Changing a minibinder against a DNA ligase D phosphoesterase domain

The target is a DNA ligase D 3'-phosphoesterase domain-containing protein.

Target sequence: MARARFVVHEHAARRAGLHYDLRIEMDGVLKDWAFRKPPPIEPGVKRYGVQQEDHDLSWLDFEGEIKEGYGAGTMKIWDKGEYELLEMDKEKMVLRLYGSKLRGRYILLRFKDGWLFFKTGV

Starting binder: RRPTPAEEMYRLMDLVGDQAQLLSDEQFRAYRAGRPPPDLSPADARRLRRLLRAFRRAARRRERRAR

Every structure and binding outcome here is a computed prediction, and nothing has been measured.

Problem 1. Binder Ala20 rests on target Leu116, and binder Tyr31 on target Phe111 and Lys112. With arginine in place of Ala20 and tryptophan in place of Tyr31, does the starting design lose or gain predicted affinity?

Solution. It loses a great deal, so the start remains the running best. The tryptophan keeps only the Phe111 contact. The arginine still reaches Leu116 but lies beside target Lys46, and repulsion between these positive charges may contribute.

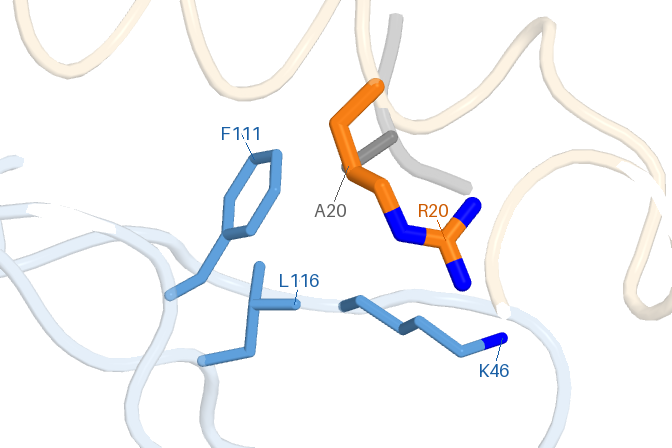
Arginine (orange) in place of Ala20 (gray), with target Lys46, Phe111 and Leu116 in blue. Each close-up shows one of several predicted models, with close polar atoms joined by dashes; some don't hold up in repeat predictions, and the text doesn't count them.

Problem 2. Binder Glu7 grazes target Arg15 and Ala16, while binder Ala20 meets target Leu116. Would leucine in place of Glu7 and glycine in place of Ala20 be expected to raise or lower binding?

Solution. Lower it sharply, most likely. The variant cannot be placed reliably, so its contacts are unknown. Flexible glycine may destabilize the first helix.

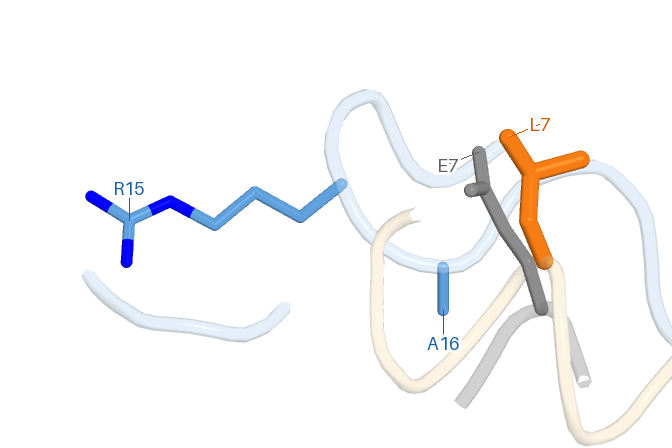
Leucine in place of Glu7, overlaid on the earlier pose beside target Arg15 and Ala16.

Problem 3. Binder Ala20 touches target Leu116, and binder Arg62 hydrogen-bonds to target Gln52. Do glycine in place of Ala20 and alanine in place of Arg62 compromise predicted binding?

Solution. Yes, severely. The glycine only brushes target Lys46, and the alanine finds no steady partner. Two losing trials now share this glycine, suggesting that the methyl group of Ala20 matters, though neither isolates it.

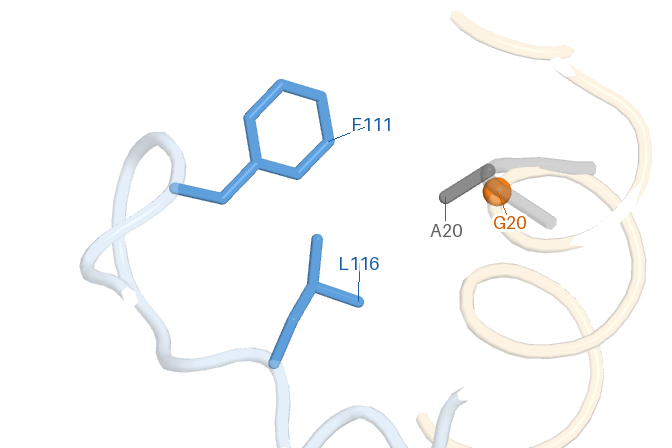
Glycine in place of Ala20, with target Phe111 and Leu116.

Problem 4. Binder Leu48 skims target Phe111, and binder Phe55 lies against target Tyr48, Asp113 and Gly114. Could methionine in place of Leu48 and tyrosine in place of Phe55 give a tighter hold?

Solution. No, the modelled hold is far looser. The binder shifts, with the tyrosine against target Gln52 and the methionine grazing Tyr48 and Asp113. Binder Tyr10 loses target Ala34 and Phe35. The shift may explain the loss, but its cause is unclear.

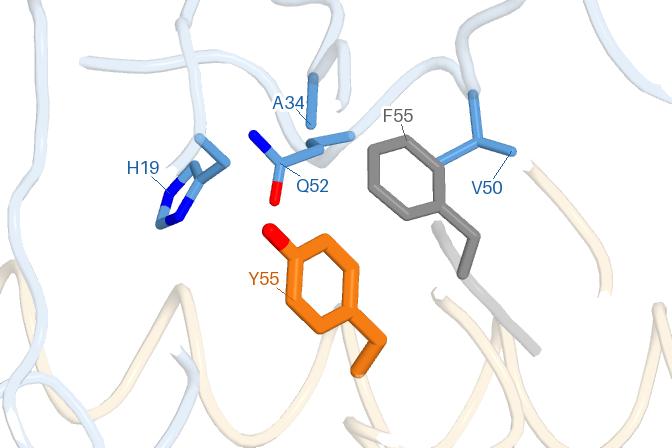
Tyrosine in place of Phe55, with the old binder overlaid on the new pose near target His19, Ala34, Val50 and Gln52.

Problem 5. Binder Tyr10 nestles among target Ala16, His19, Ala34, Phe35 and Arg36, and binder Ala66 touches target Tyr70. Is a variant with valine in place of Tyr10 and leucine in place of Ala66 a downgrade?

Solution. Yes, a predicted downgrade. The valine retains only Arg36, and the leucine makes no lasting contact. A short, branched side chain probably cannot fill the space the ring occupies.

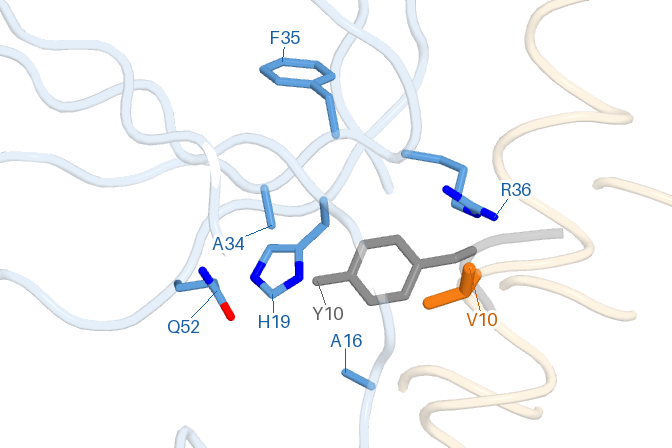
Valine in place of Tyr10, with target Ala16, His19, Ala34, Phe35 and Arg36.

Problem 6. Binder Met9 touches target Val50. Binder Arg32 forms a salt bridge with target Glu91, lies against Leu109 and Phe111, and hydrogen-bonds to the Arg110 backbone. True or false: isoleucine in place of Met9 and tyrosine in place of Arg32 would cost some binding.

Solution. True, much predicted binding is lost. The isoleucine keeps Val50, but the tyrosine keeps only Leu109. Losing arginine's charge pairing and hydrogen bond plausibly outweighs a new salt bridge between binder Asp25 and target Lys46.

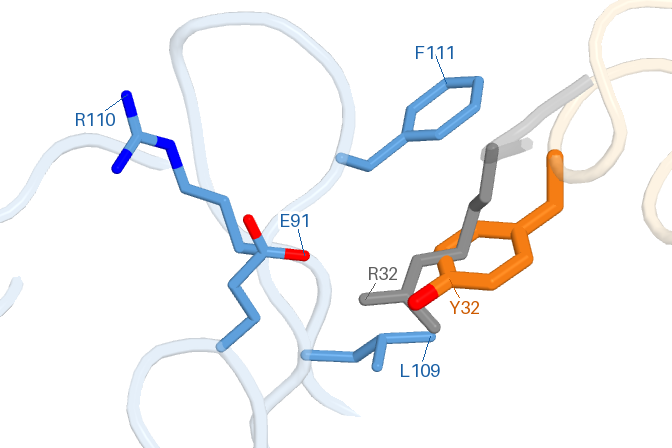
Tyrosine in place of Arg32, with target Glu91, Leu109, Arg110 and Phe111.

Problem 7. Binder Tyr10 sits among target Ala16, His19, Ala34, Phe35 and Arg36, and binder Met13 meets target Phe35, Tyr48 and Gly49. With phenylalanine in place of Tyr10 and alanine in place of Met13, is affinity lost or gained?

Solution. Predicted affinity is gained, and both changes enter the running best. The phenylalanine keeps all the ring's partners except Ala16, while the alanine touches only Tyr48. Binder Thr4 gains a hydrogen bond to the target Arg15 backbone, and binder Phe55 reaches target Val50. Small, helix-favoring alanine may let the binder settle better, but neither change is tested alone.

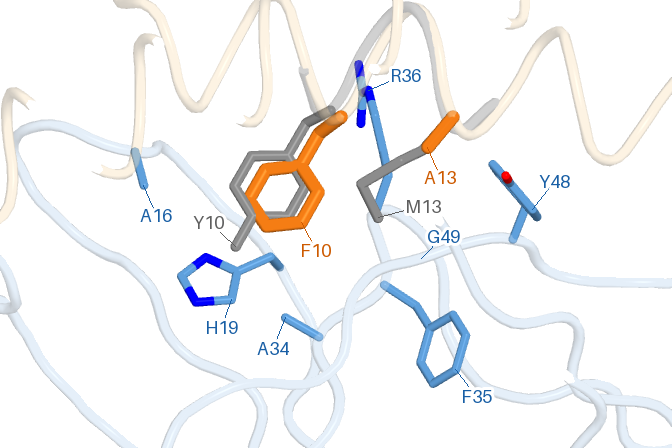
Phenylalanine in place of Tyr10 and alanine in place of Met13, with target His19, Phe35, Arg36 and Tyr48.

Problem 8. Binder Phe10 contacts target His19, Ala34, Phe35 and Arg36, and binder Arg62 hydrogen-bonds to target Gln52. Would proline in place of Phe10 and isoleucine in place of Arg62 raise or lower binding?

Solution. They are expected to lower it greatly, and no dependable complex emerges. Proline removes the ring and lacks the backbone hydrogen-bond donor a helix uses, making it the likelier cause.

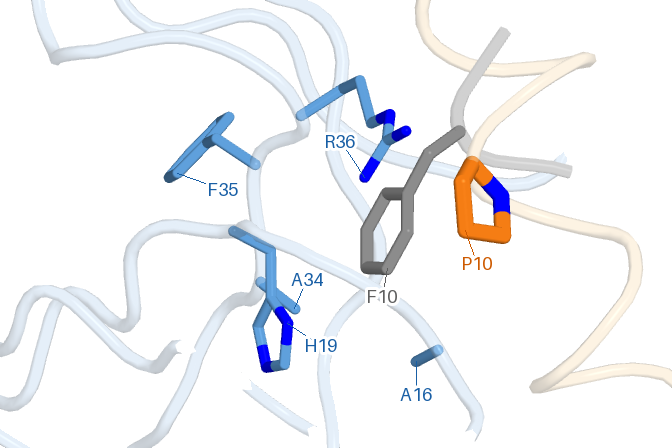
Proline in place of Phe10, with target His19, Ala34, Phe35 and Arg36.

Problem 9. Binder Val16 leans on target Tyr48, and binder Tyr31 on target Phe111 and Lys112. Do tryptophan in place of Val16 and phenylalanine in place of Tyr31 compromise binding?

Solution. Yes, predicted binding suffers badly, and the binder's placement becomes uncertain. Tryptophan may be too bulky beside Tyr48, although the lost tyrosine hydroxyl could also matter.

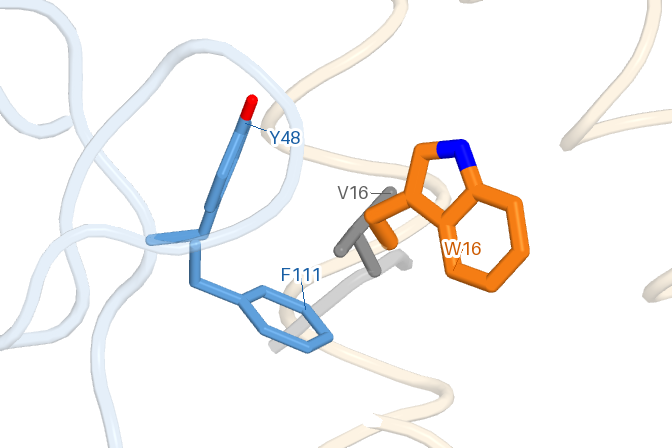
Tryptophan in place of Val16, with target Tyr48 and Phe111.

Problem 10. Binder Glu7 rests against target Ala16, and binder Arg11 just reaches target Arg36. Could valine in place of Glu7 and isoleucine in place of Arg11 tighten the hold?

Solution. No, the predicted hold is much looser, with no trustworthy arrangement to inspect. Both new side chains branch next to the backbone, which may weaken the first helix.

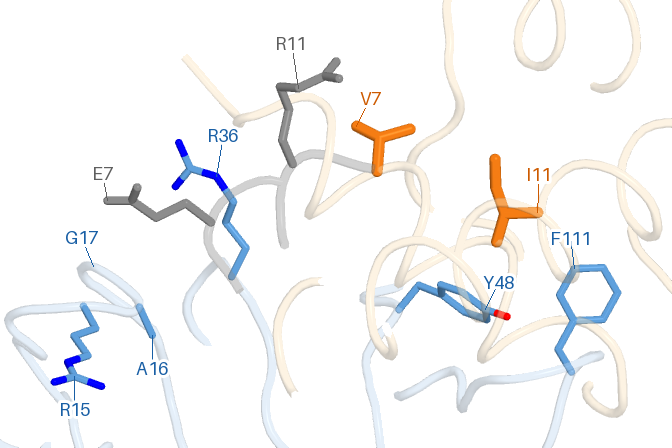
Valine in place of Glu7 and isoleucine in place of Arg11, overlaid on the earlier pose with target Arg15, Ala16 and Arg36.

Problem 11. Binder Arg11 grazes target Arg36, and binder Phe28 covers target Leu109, Phe111 and Leu116. Should aspartate in place of Arg11 with leucine in place of Phe28 be considered a downgrade?

Solution. No, it is a predicted upgrade, and both changes are carried forward. The aspartate forms a salt bridge with Arg36, which also gains a hydrogen bond to the binder's Glu7 backbone. The leucine covers the same hydrophobic patch. Turning a like charge into an opposite one probably helps, though the leucine may contribute.

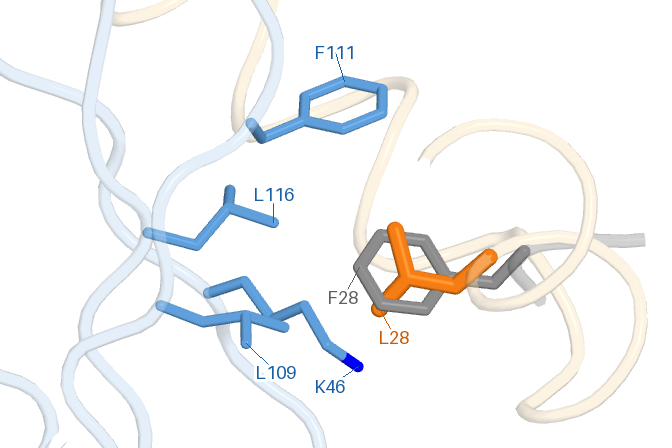
Leucine in place of Phe28, with target Leu109, Phe111 and Leu116.

Problem 12. Binder Glu7 touches target Ala16 and hydrogen-bonds through its backbone to target Arg36, while binder Ala66 meets target Tyr70. True or false: arginine in place of Glu7 and isoleucine in place of Ala66 would cost some binding.

Solution. False; predicted binding is about the same, and the running best stands. Those contacts persist, and the arginine adds hydrogen bonds to the backbone of target Arg14 and Arg15. The contacts do not explain why these bring no gain.

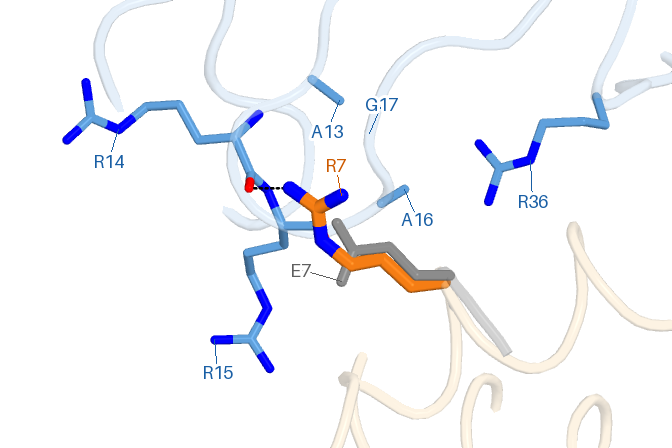
Arginine in place of Glu7, with target Arg14, Arg15, Ala16 and Arg36.

Problem 13. Binder Ala20 touches target Leu116, and binder Leu28 spans target Leu109, Phe111 and Leu116. With lysine in place of Ala20 and valine in place of Leu28, does the binder lose or gain affinity?

Solution. It loses predicted affinity heavily. Neither new residue holds a contact, and binder Gln21 lets go of target Val45 and Lys46. Valine may be too short for the patch, and lysine too long and positive for a site near Lys46.

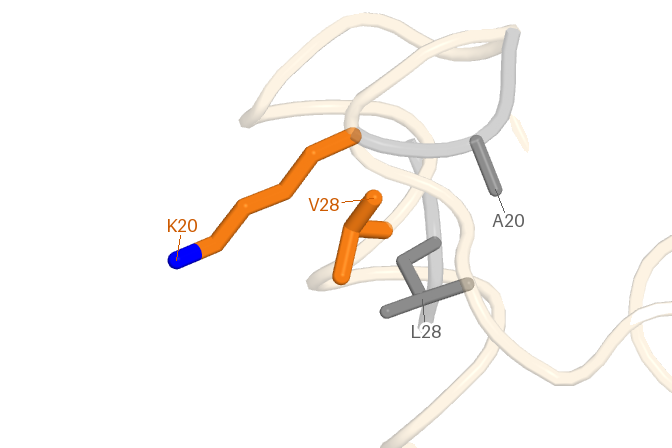
Valine in place of Leu28 and lysine in place of Ala20, with the old binder overlaid on the new pose.

Problem 14. Binder Phe10 contacts target Ala16, His19, Ala34, Phe35 and Arg36, and binder Phe55 contacts target Tyr48, Val50, Asp113 and Gly114. Would tyrosine in place of both Phe10 and Phe55 be expected to raise or lower binding?

Solution. Neither; binding would likely stay similar, and the running best is kept. Binder Tyr10 loses only Ala16, while binder Tyr55 retains Tyr48 and Asp113. Either ring seems acceptable at both sites here, so tyrosine at 55 may not by itself explain trial 4.

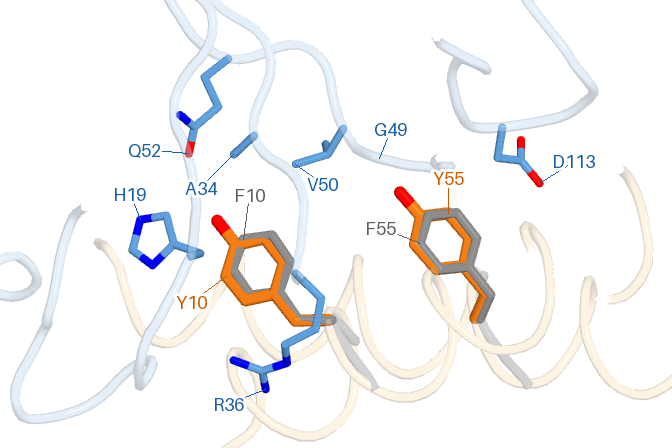
Tyrosine in place of Phe10 and Phe55, with target His19, Arg36, Val50 and Asp113.

Problem 15. Binder Gly17 brushes target Lys46 and Tyr48. Binder Tyr31 rests on target Phe111, and its backbone hydrogen-bonds to target Lys112. Do tyrosine in place of Gly17 and glutamate in place of Tyr31 compromise binding?

Solution. Yes, computed binding falls steeply, although the glutamate keeps both contacts and adds a salt bridge to Lys112. The new tyrosine presses on target Val45 and Lys46, while binder Ala20 loses target Leu116. Added bulk may pry the helix away, or the ring at 31 may be missed.

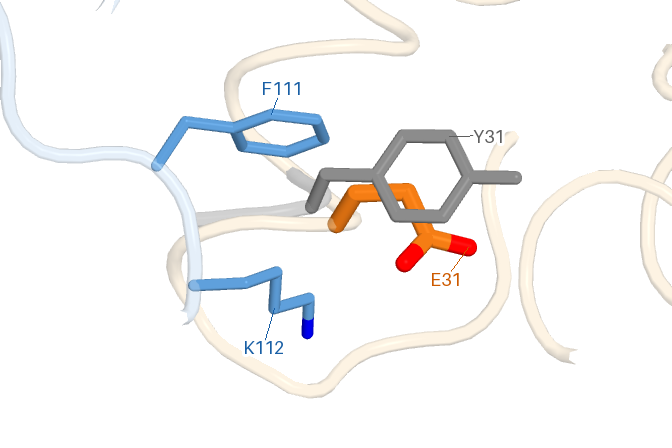
Glutamate in place of Tyr31, with target Phe111 and Lys112.

Problem 16. Binder Ala6 touches target Ala16, and binder Arg62 hydrogen-bonds to target Gln52. Could glycine in place of Ala6 and methionine in place of Arg62 give a tighter hold?

Solution. No, the modelled hold stays similar, and neither change is kept. The glycine only skims target Ala16 and Tyr70, while the methionine settles against Tyr70. The Gln52 bond seems dispensable, or the new packing offsets its loss.

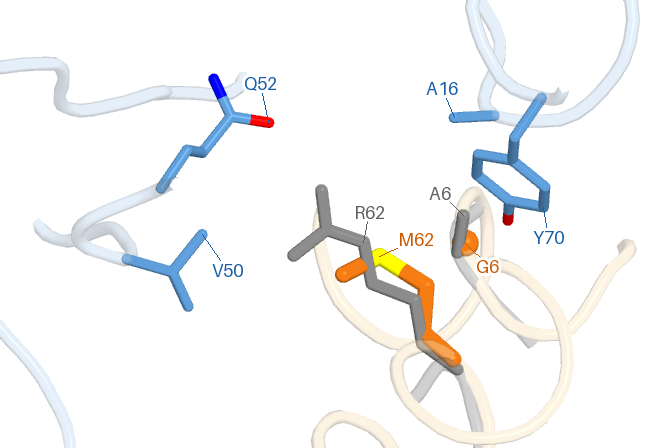
Methionine in place of Arg62 and glycine in place of Ala6, with target Ala16, Gln52 and Tyr70.

The best design overall comes from trial 11 and is predicted to bind better than the start. It has phenylalanine in place of Tyr10, aspartate in place of Arg11, alanine in place of Met13 and leucine in place of Phe28.

Final binder: RRPTPAEEMFDLADLVGDQAQLLSDEQLRAYRAGRPPPDLSPADARRLRRLLRAFRRAARRRERRAR

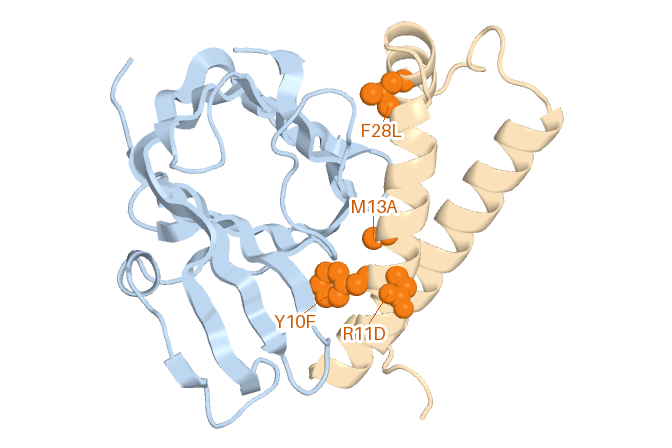
The final complex, with the target pale blue, the binder pale orange and the side chains that differ from the start as orange spheres.

Because the changes come in pairs, the needs of single positions are inferences. On the binder's first helix, the predictions favor an aromatic ring at 10 against target His19, Ala34, Phe35 and Arg36, and acidic residues at 11 and 14 facing target Arg36 and Lys37. They favor compact residues at 13, 16, 17 and 20, where the helix passes target Tyr48, Lys46 and Leu116, with binder Gln21 bonding to the Lys46 backbone.

On the other helices, they favor leucine or phenylalanine at 28 over target Leu109, Phe111 and Leu116, tyrosine at 31 on target Phe111, arginine at 32 paired with target Glu91, and an aromatic ring at 55 against target Tyr48. Binder positions 6, 7, 62 and 66 accept some substitutions without gain. The predictions disfavor proline or valine at 10, glycine or a long positive side chain at 20, bulky rings at 16 or 17, valine at 28, and branching next to the backbone at both 7 and 11.